# Refining a nanobody against an FkbM-domain methyltransferase

The target was the methyltransferase FkbM domain-containing protein from a candidate phylum of bacteria.

Target sequence: MKIFLDIGAHVGQTTKIALEEKYGFDKVYCFEPVEECSNVLKKIEDTRVIVCEYGLWSENCTKQIFNPGSKGASVFADKFRDTPESREIKLVSAGDWFAQNLKPEDQVYLKINCEGAECAILDNLINSGEYKKVNVLMVDFDVRKIPSQKHLMAEMKTRLNKLDIPKIFYIDEYHLGKGTHSYFTHYWLDNS

Starting nanobody, numbered sequentially along the chain: QVQLQESGGGLVQAGGSLRLSCAASAATLTVVEMGWYRQAPGKERAAAAAADIVGSTEAADSVKGRFTISRDNAKNTVYLQMNSLKPEDTAVYYCAALVLGRRFATYWGQGTQVTVSS

Folding the sequences together gives this model.
């Protein structure tokens, strides 16, 4: 099957684009641990959409998410200058989820835009070998904005570039301060 | 059907301010995101700012710090406060609303002219 994984789906801005007929996805999985956002996603009546009310991580756990409900919500408190409100969210091992839900013959498009979790997810997929299922990777390294995590971006890009992933888009390199995230989703799907 | 009512455009001197508003008539439909795009003479339409139903906002780098978007969910209305206006902000500003009914659909306003004189 042709499958789109929307990690950090928020209120469905990327999901909307993945559902366009020309892209031909058979399933679209929306990962969104924040209830206000996932409740919007659950209103989508398209039968290809599967809403996962949890995030992905390097293991099964719970964590505090800061500034819940925003696009900038993060499990890293040092992303924010003040002490924003937080909420407990559920996280699931990315490797375990891939093993249980994806087949090797699937054509998998993986979008990661989850405000700091990207390195933990990718490390887990690499170490488990489940990254081999990914045909197109689209990742925004928001760790560059998080003081405790910013050192991880260059290391992870180096690791990814050594792998046999057929196509990788580093969204942070294309975004150069232009437009909304939805605009870039068309760009990368049209060029994949 | 969704209709968008835009207001607030006009002529202003450089360094001045304008406030745009856009109200969406969406009945029982969920208005997932609202915002403004702008089209300057001879250029393509570009995103300026957006606010979604859960209170998250974005703004283009060219207007960040000068334009502030806010949203009143009860009225399905979005406001764009435009401060420190420059001649390069001269454009037609189009309200856009992303609406979830049976399917996602984007609705556009007719546009409002903003002209910033030097």
């Amino acid at each position: 099957m042709k499958i789109f994984l929307d990690i950090g789906a928020h209120v469905g801005q990327t999901t909307k684009i993945a559902l366009e007929e020309k892209y031909g996805f058979d399933k679209v999985y929306c990962f969104e641990p924040v209830e206000e956002c996932s409740n919007v996603l659950k209103k989508i009546e398209d039968t290809r959409v599967i809403v996962c009310e949890y995030g992905l991580w390097s293991e099964n756990c719970t964590k505090q998410i800061f500034n819940p409900g925003s696009k900038g919500a993060s499990v890293f408190a040092d992303k924010f200058r003040d002490t924003p409100e937080s909420r407990e969210i559920k996280l699931v091992s990315a490797g375990d989820w891939f093993a249980q839900n994806l087949k090797p013959e699937d054509q998998v498009y993986l979008k990661i835009n989850c405000e700091g979790a990207e390195c933990a997810i990718l490390d887990n997929l690499i170490n488990s070998g489940e990254y081999k299922k990914v045909n197109v990777l689209m990742v925004d390294f928001d760790v560059r904005k998080i003081p405790s995590q910013k050192h991880l971006m260059a290391e992870m890009k180096t690791r990814l570039n050594k792998l046999d992933i057929p196509k990788i888009f580093y969204i942070d390199e294309y975004h150069l301060g232009k437009g909304t995230h939805s605009y870039f989703t068309h760009y990368w799907l049209d060029n994949s | 059907q969704v209709q968008l009512q835009e207001s607030g455009g006009g002529l202003v001197q450089a360094g001045g301010s304008l406030r745009l508003s856009c109200a969406a008539s969406a009945a029982t439909l969920t208005v997932v995101e609202m915002g403004w795009y702008r089209q300057a003479p001879g250029k393509e339409r570009a995103a300026a700012a957006a606010a979604d139903i859960v209170g998250s906002t974005e703004a283009a780098d060219s207007v960040k710090g000068r334009f502030t978007i806010s949203r009143d969910n009860a009225k399905n209305t979005v406001y764009l406060q435009m401060n420190s206006l420059k001649p390069e902000d001269t454009a037609v500003y189009y309200c856009a609303a992303l609406v979830l009914g049976r399917r996602f659909a984007t609705y556009w306003g007719q546009g409002t002219q903003v002209t910033v004189s030097s």

Every structure and every binding effect described here was computed with predictive models; nothing was measured in the laboratory.

## 1. D52->E

D52->E, in CDR2 of the starting nanobody, was predicted to be severely damaging, so the starting design remained the current lead. There, binder D52 hydrogen-bonded to target H10 and packed against target V11, both in a loop. The model gave no reliable placement for E52. Glutamate keeps the negative charge but is longer, so this spot may be too tight for it.

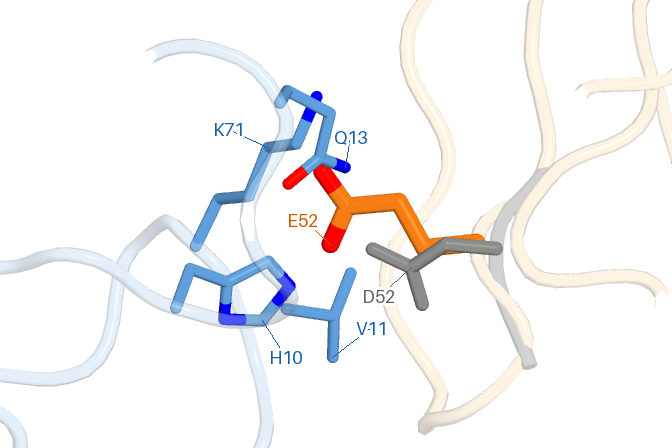
D52->E near target H10, V11, Q13 and K71, with the old side chain in gray, the new one in orange and the target's residues in blue. Only one of the repeated predictions is pictured each time, with dashes for its possible hydrogen bonds; the text follows the consensus of the predictions, so the two can differ.

## 2. V54->M

V54->M, also in CDR2, was predicted to be tolerated, with essentially no change, and the current lead stayed as it was. Binder V54 had packed against target V11, E36 and C37. M54 kept those contacts and added H10 and G69. Elsewhere, D52 gained a hydrogen bond to target Q13, while S56 lost its packing against S70. Methionine is longer than valine but still nonpolar, which may be why the site accommodated it.

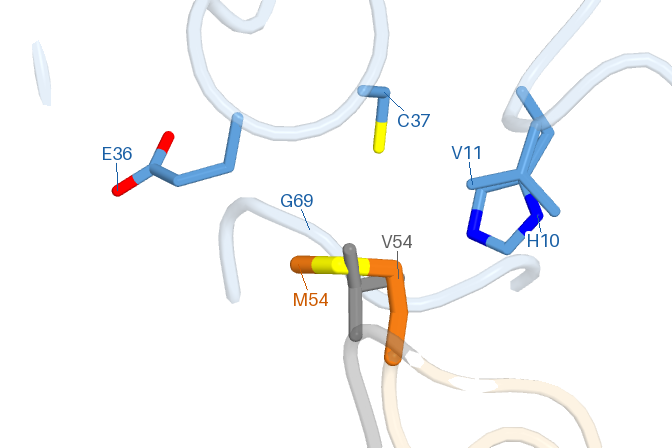
V54->M beside target H10, V11, E36, C37 and G69.

## 3. E33->A + V54->F

The pair E33->A in CDR1 and V54->F in CDR2 carried a large predicted loss, and the current lead was kept. Binder E33 had hydrogen-bonded to target Q13 and formed a salt bridge with target K71; V54 had its nonpolar packing against V11, E36 and C37. The candidate's interface could not be modelled with confidence. Alanine cannot replace glutamate's charge, and phenylalanine is much bulkier than valine. Either could have contributed, and this pair cannot separate them.

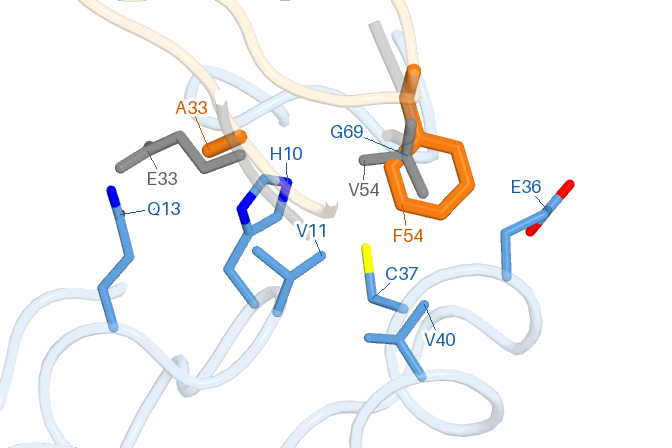
E33->A and V54->F, with target H10, V11, Q13, E36, C37, V40 and G69.

## 4. A50->L

A50->L, in CDR2, was predicted to be advantageous, and it was carried forward into the current lead. Neither the old alanine nor the new leucine showed a steady contact with the target in this comparison. The one recorded change was at binder E58, which now packed against target T180. The contacts therefore offer only a thin explanation; leucine's larger nonpolar side chain may have helped indirectly.

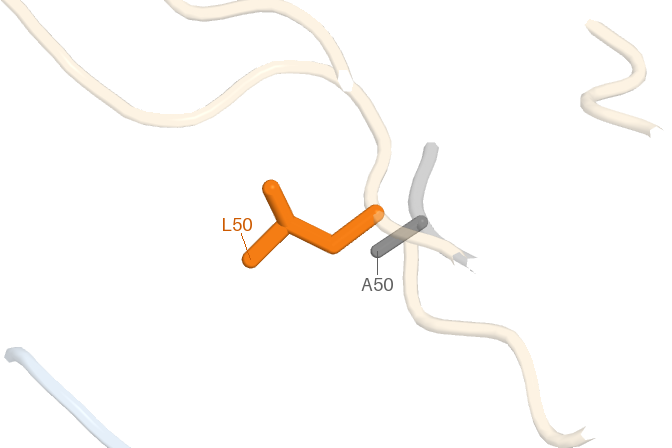
A50->L, where no target residue lies close enough to be drawn.

## 5. T30->D + E58->H

T30->D in CDR1 together with E58->H in CDR2 was predicted to be severely damaging, leaving the current lead unchanged. Binder T30 had hydrogen-bonded to target K43. Binder E58 had made a salt bridge with K71, packed against T180 and hydrogen-bonded to the backbone of H181. No trustworthy interface emerged for the double mutant. Replacing E58 removed a negative charge that had faced a lysine, a plausible cost, but the share owed to each mutation is unknown.

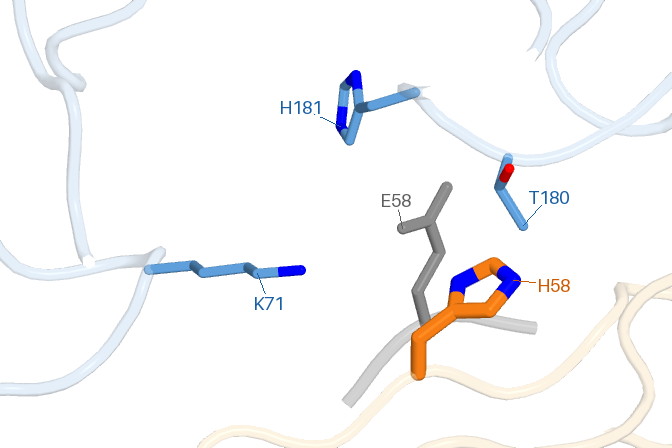
E58->H, with target K71, T180 and H181.

## 6. V54->M + T106->E

V54->M in CDR2, now joined by T106->E in CDR3, gave a predicted gain, and both mutations entered the current lead. M54 gave up the valine's contact with target V11 but picked up H10, while keeping E36, C37 and G69. T106 had made only marginal contact with target K16; E106 packed against that helical lysine and formed a salt bridge with it. Nearby, I53 reached V11, L100 reached V40, and the backbones of R102 and target E45 became hydrogen-bonded. The new pairing of opposite charges may explain part of the gain, though the two mutations were not separated on this background.

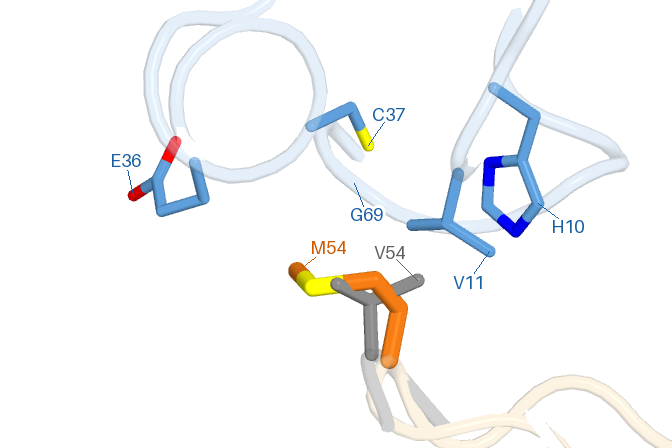
V54->M, with target H10, V11, E36, C37 and G69.

## 7. E33->V + L100->M

E33->V in CDR1 plus L100->M in CDR3 brought a large predicted loss, and neither was kept. In the current lead, binder E33 hydrogen-bonded to target Q13, and L100 packed against V40, K43 and I44. The altered interface could not be placed reliably. Valine cannot make glutamate's polar contact, which may have mattered, but the contribution of L100->M remained unresolved.

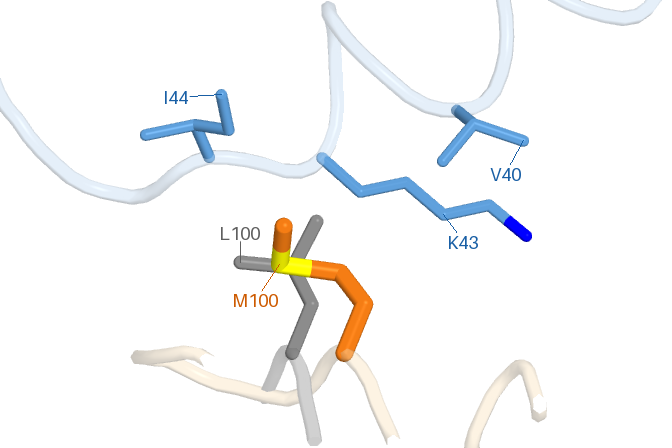
L100->M, with target V40, K43 and I44.

## 8. L98->W

L98->W, in CDR3, was predicted to be damaging, so L98 stayed in the current lead. Leucine had packed against target K16. Tryptophan kept that contact and added G12, yet D52 lost its hydrogen bond to H10, and R102 lost both its packing against E45 and the backbone hydrogen bond there. The large aromatic side chain may have gained local contact at the expense of its neighbors.

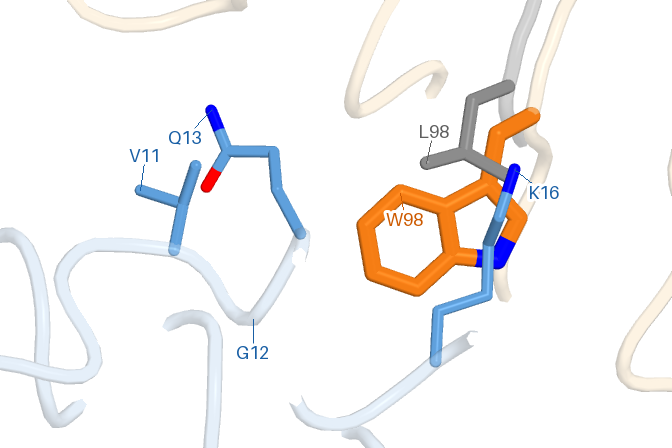
L98->W, with target V11, G12, Q13 and K16.

## 9. T30->R

T30->R, in CDR1, was predicted to be severely damaging, and the current lead held. Binder T30 had hydrogen-bonded to target K43, on a helix; R30 yielded no dependable model of the contact. Arginine is far larger than threonine and shares the lysine's positive charge, so crowding, repulsion or both could be responsible.

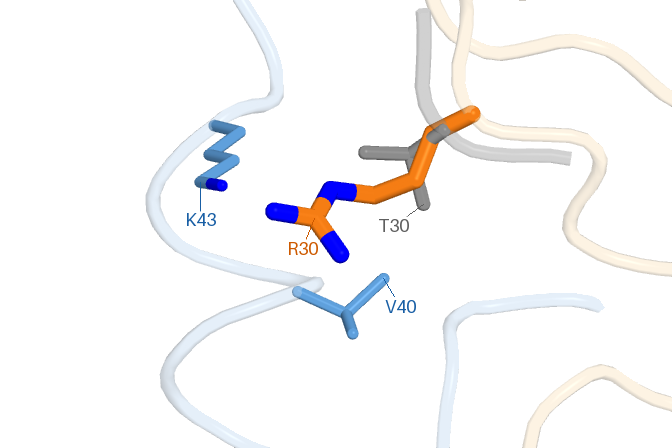
T30->R, with target V40 and K43.

## 10. D52->Y + L100->M

D52->Y in CDR2 and L100->M in CDR3 together produced a large predicted loss, and the current lead was retained. Binder D52 had hydrogen-bonded to target H10 and Q13 and packed against V11; L100 had packed against V40, K43 and I44. The predicted arrangement was too uncertain to interpret. Tyrosine is bulky and lacks aspartate's charge, a likely handicap, but L100->M could have contributed too.

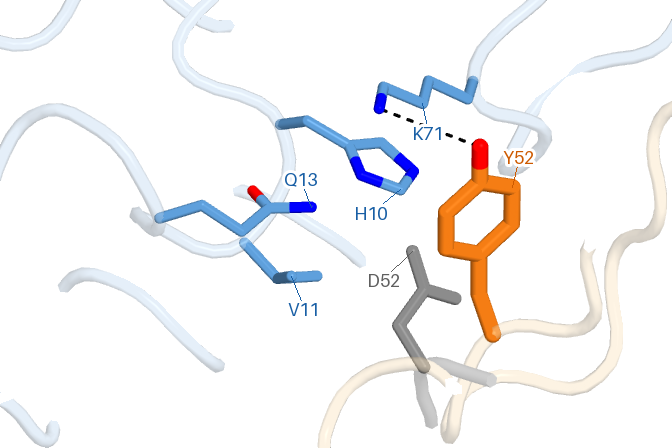
D52->Y, with target H10, V11, Q13 and K71.

## 11. L98->F

L98->F, in CDR3, was predicted to be severely damaging, and L98 was again retained in the current lead. Phenylalanine still packed against target K16, and M54 gained contact with V11. However, V32 lost its own packing against V11, and R102 lost its packing and backbone hydrogen bond at E45. As with tryptophan, an aromatic ring may disturb the surroundings here, although the contacts do not explain why the smaller ring fared worse.

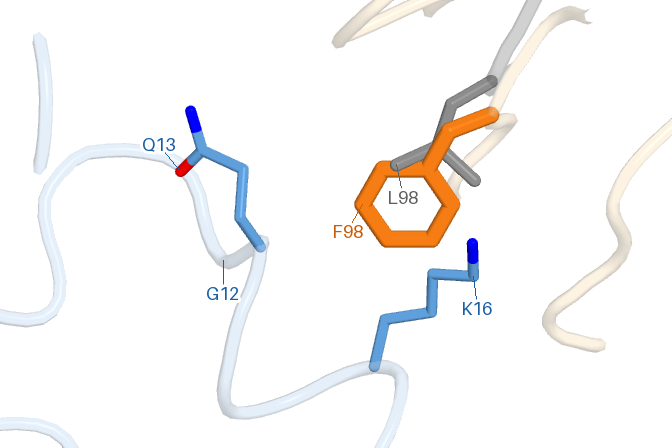
L98->F, with target G12, Q13 and K16.

## 12. T30->E

T30->E, in CDR1, came with a large predicted loss, and T30 remained in the current lead. The contacts alone might have suggested otherwise: E30 packed against target K43 and formed a salt bridge with it, replacing threonine's hydrogen bond. The only recorded loss elsewhere was I53's packing against V11. Since arginine also fared badly, side-chain size may matter more here than matching the lysine's charge.

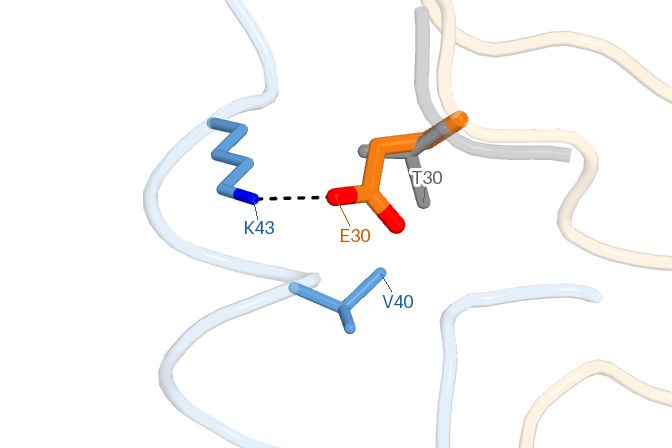
T30->E, with target V40 and K43.

## 13. R102->G

R102->G, in CDR3, was predicted to be advantageous and was carried into the current lead. Binder R102 had packed against target E45, formed a salt bridge with it and shared a backbone-to-backbone hydrogen bond. Glycine, having no side chain beyond hydrogen, kept only the backbone bond. The contact list does not explain the gain; it suggests only that the arginine side chain was dispensable.

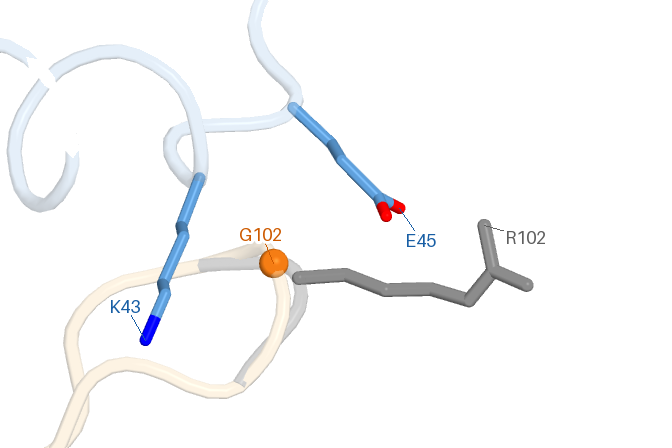
R102->G, with target K43 and E45.

## 14. D52->N

D52->N, in CDR2, was predicted to be damaging, and D52 stayed in the current lead. Asparagine preserved the hydrogen bonds to target H10 and Q13 and the packing against V11, while binder E33 additionally packed against Q13. With similar size and the same listed contacts, the clearest difference was the missing negative charge, which may be what this site favors.

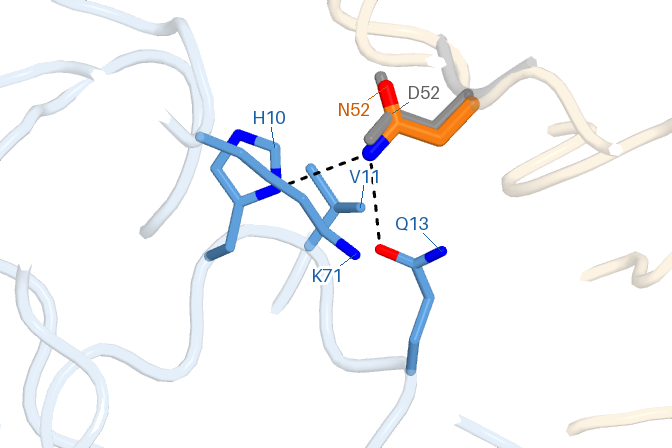
D52->N, with target H10, V11, Q13 and K71.

## 15. S56->Q

S56->Q, in CDR2, was predicted to be tolerated, with practically no change, and the current lead kept its serine. S56 had packed against target K71 and hydrogen-bonded to that residue's backbone. Q56 retained the packing but lost the hydrogen bond. Both side chains are polar and uncharged, which may be why the longer one was accepted.

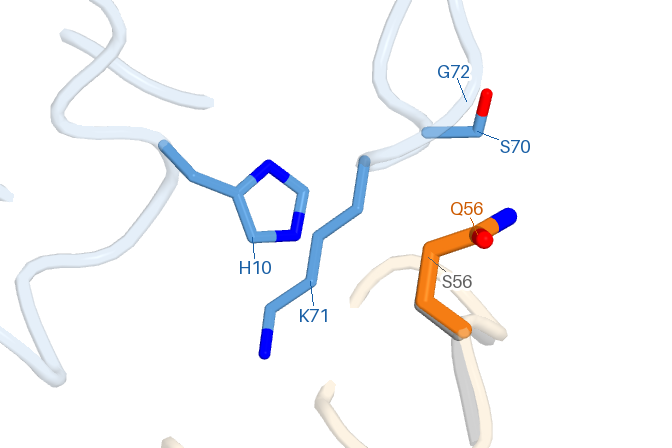
S56->Q, with target H10, S70, K71 and G72.

## 16. E58->R

E58->R, in CDR2, was predicted to be damaging, so E58 was retained in the current lead. Glutamate had formed a salt bridge with target K71, packed against T180 and hydrogen-bonded to the backbone of H181. Arginine instead packed against and hydrogen-bonded to H181, and D52 lost its hydrogen bond to Q13. Exchanging a negative charge for a positive one near K71 probably explains some of the loss.

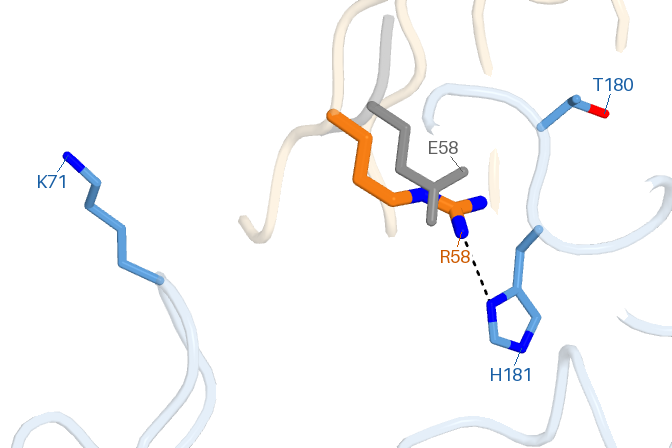
E58->R, with target K71, T180 and H181.

## 17. L100->R

L100->R, in CDR3, was predicted to be severely damaging, and the current lead was unchanged. Leucine had packed against target V40, K43 and I44; no credible pose was obtained for arginine. A positively charged side chain is poorly suited to a site lined by two nonpolar residues and a lysine, a reasonable explanation for the loss.

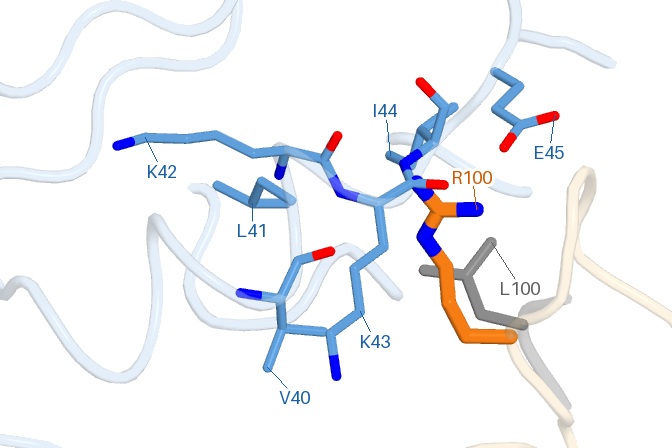
L100->R, with target V40, L41, K42, K43, I44 and E45.

## The finished design

The best design overall was the candidate from section 13, combining A50->L, V54->M, T106->E and R102->G. Its predicted binding was far better than that of the starting nanobody, and its modelled interface was confident.

Final sequence: QVQLQESGGGLVQAGGSLRLSCAASAATLTVVEMGWYRQAPGKERAAAALADIMGSTEAADSVKGRFTISRDNAKNTVYLQMNSLKPEDTAVYYCAALVLGGRFAEYWGQGTQVTVSS

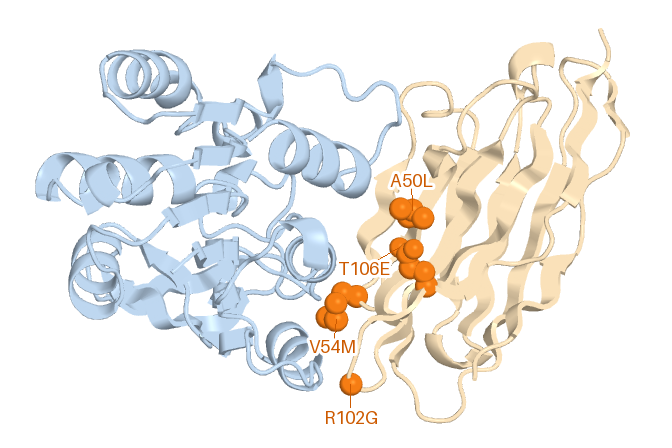
The whole final complex, with the target in pale blue, the binder in pale orange and the side chains that differ from the start as orange spheres.

## What this target wants from a binder

The predictions favor acidic side chains facing the target's lysines, but only at particular positions. Binder E58 suits K71, and E106 pairs with K16, though its benefit was seen only alongside V54->M. At position 52, aspartate is favored specifically: glutamate and asparagine both fared worse. E33 also looks worth keeping, but it was changed only in pairs.

Position 30 favors the small, polar threonine beside K43; arginine and glutamate were both predicted to be strongly damaging. Nonpolar side chains are favored at 98 and 100. Aromatic replacements at 98 and arginine at 100 are best avoided, while methionine at 100 remains unresolved because it was never tested alone. Position 54 accepts valine or methionine beside H10, E36, C37 and G69, and leucine is favored over alanine at 50, where it packed against T180 in the final model.

Position 56 tolerates serine or glutamine near K71. At 102, glycine is favored over arginine, since the backbone can still bond to E45. The broader lesson is that an added contact, even a salt bridge, does not guarantee a predicted gain: the fit of the whole interface matters too.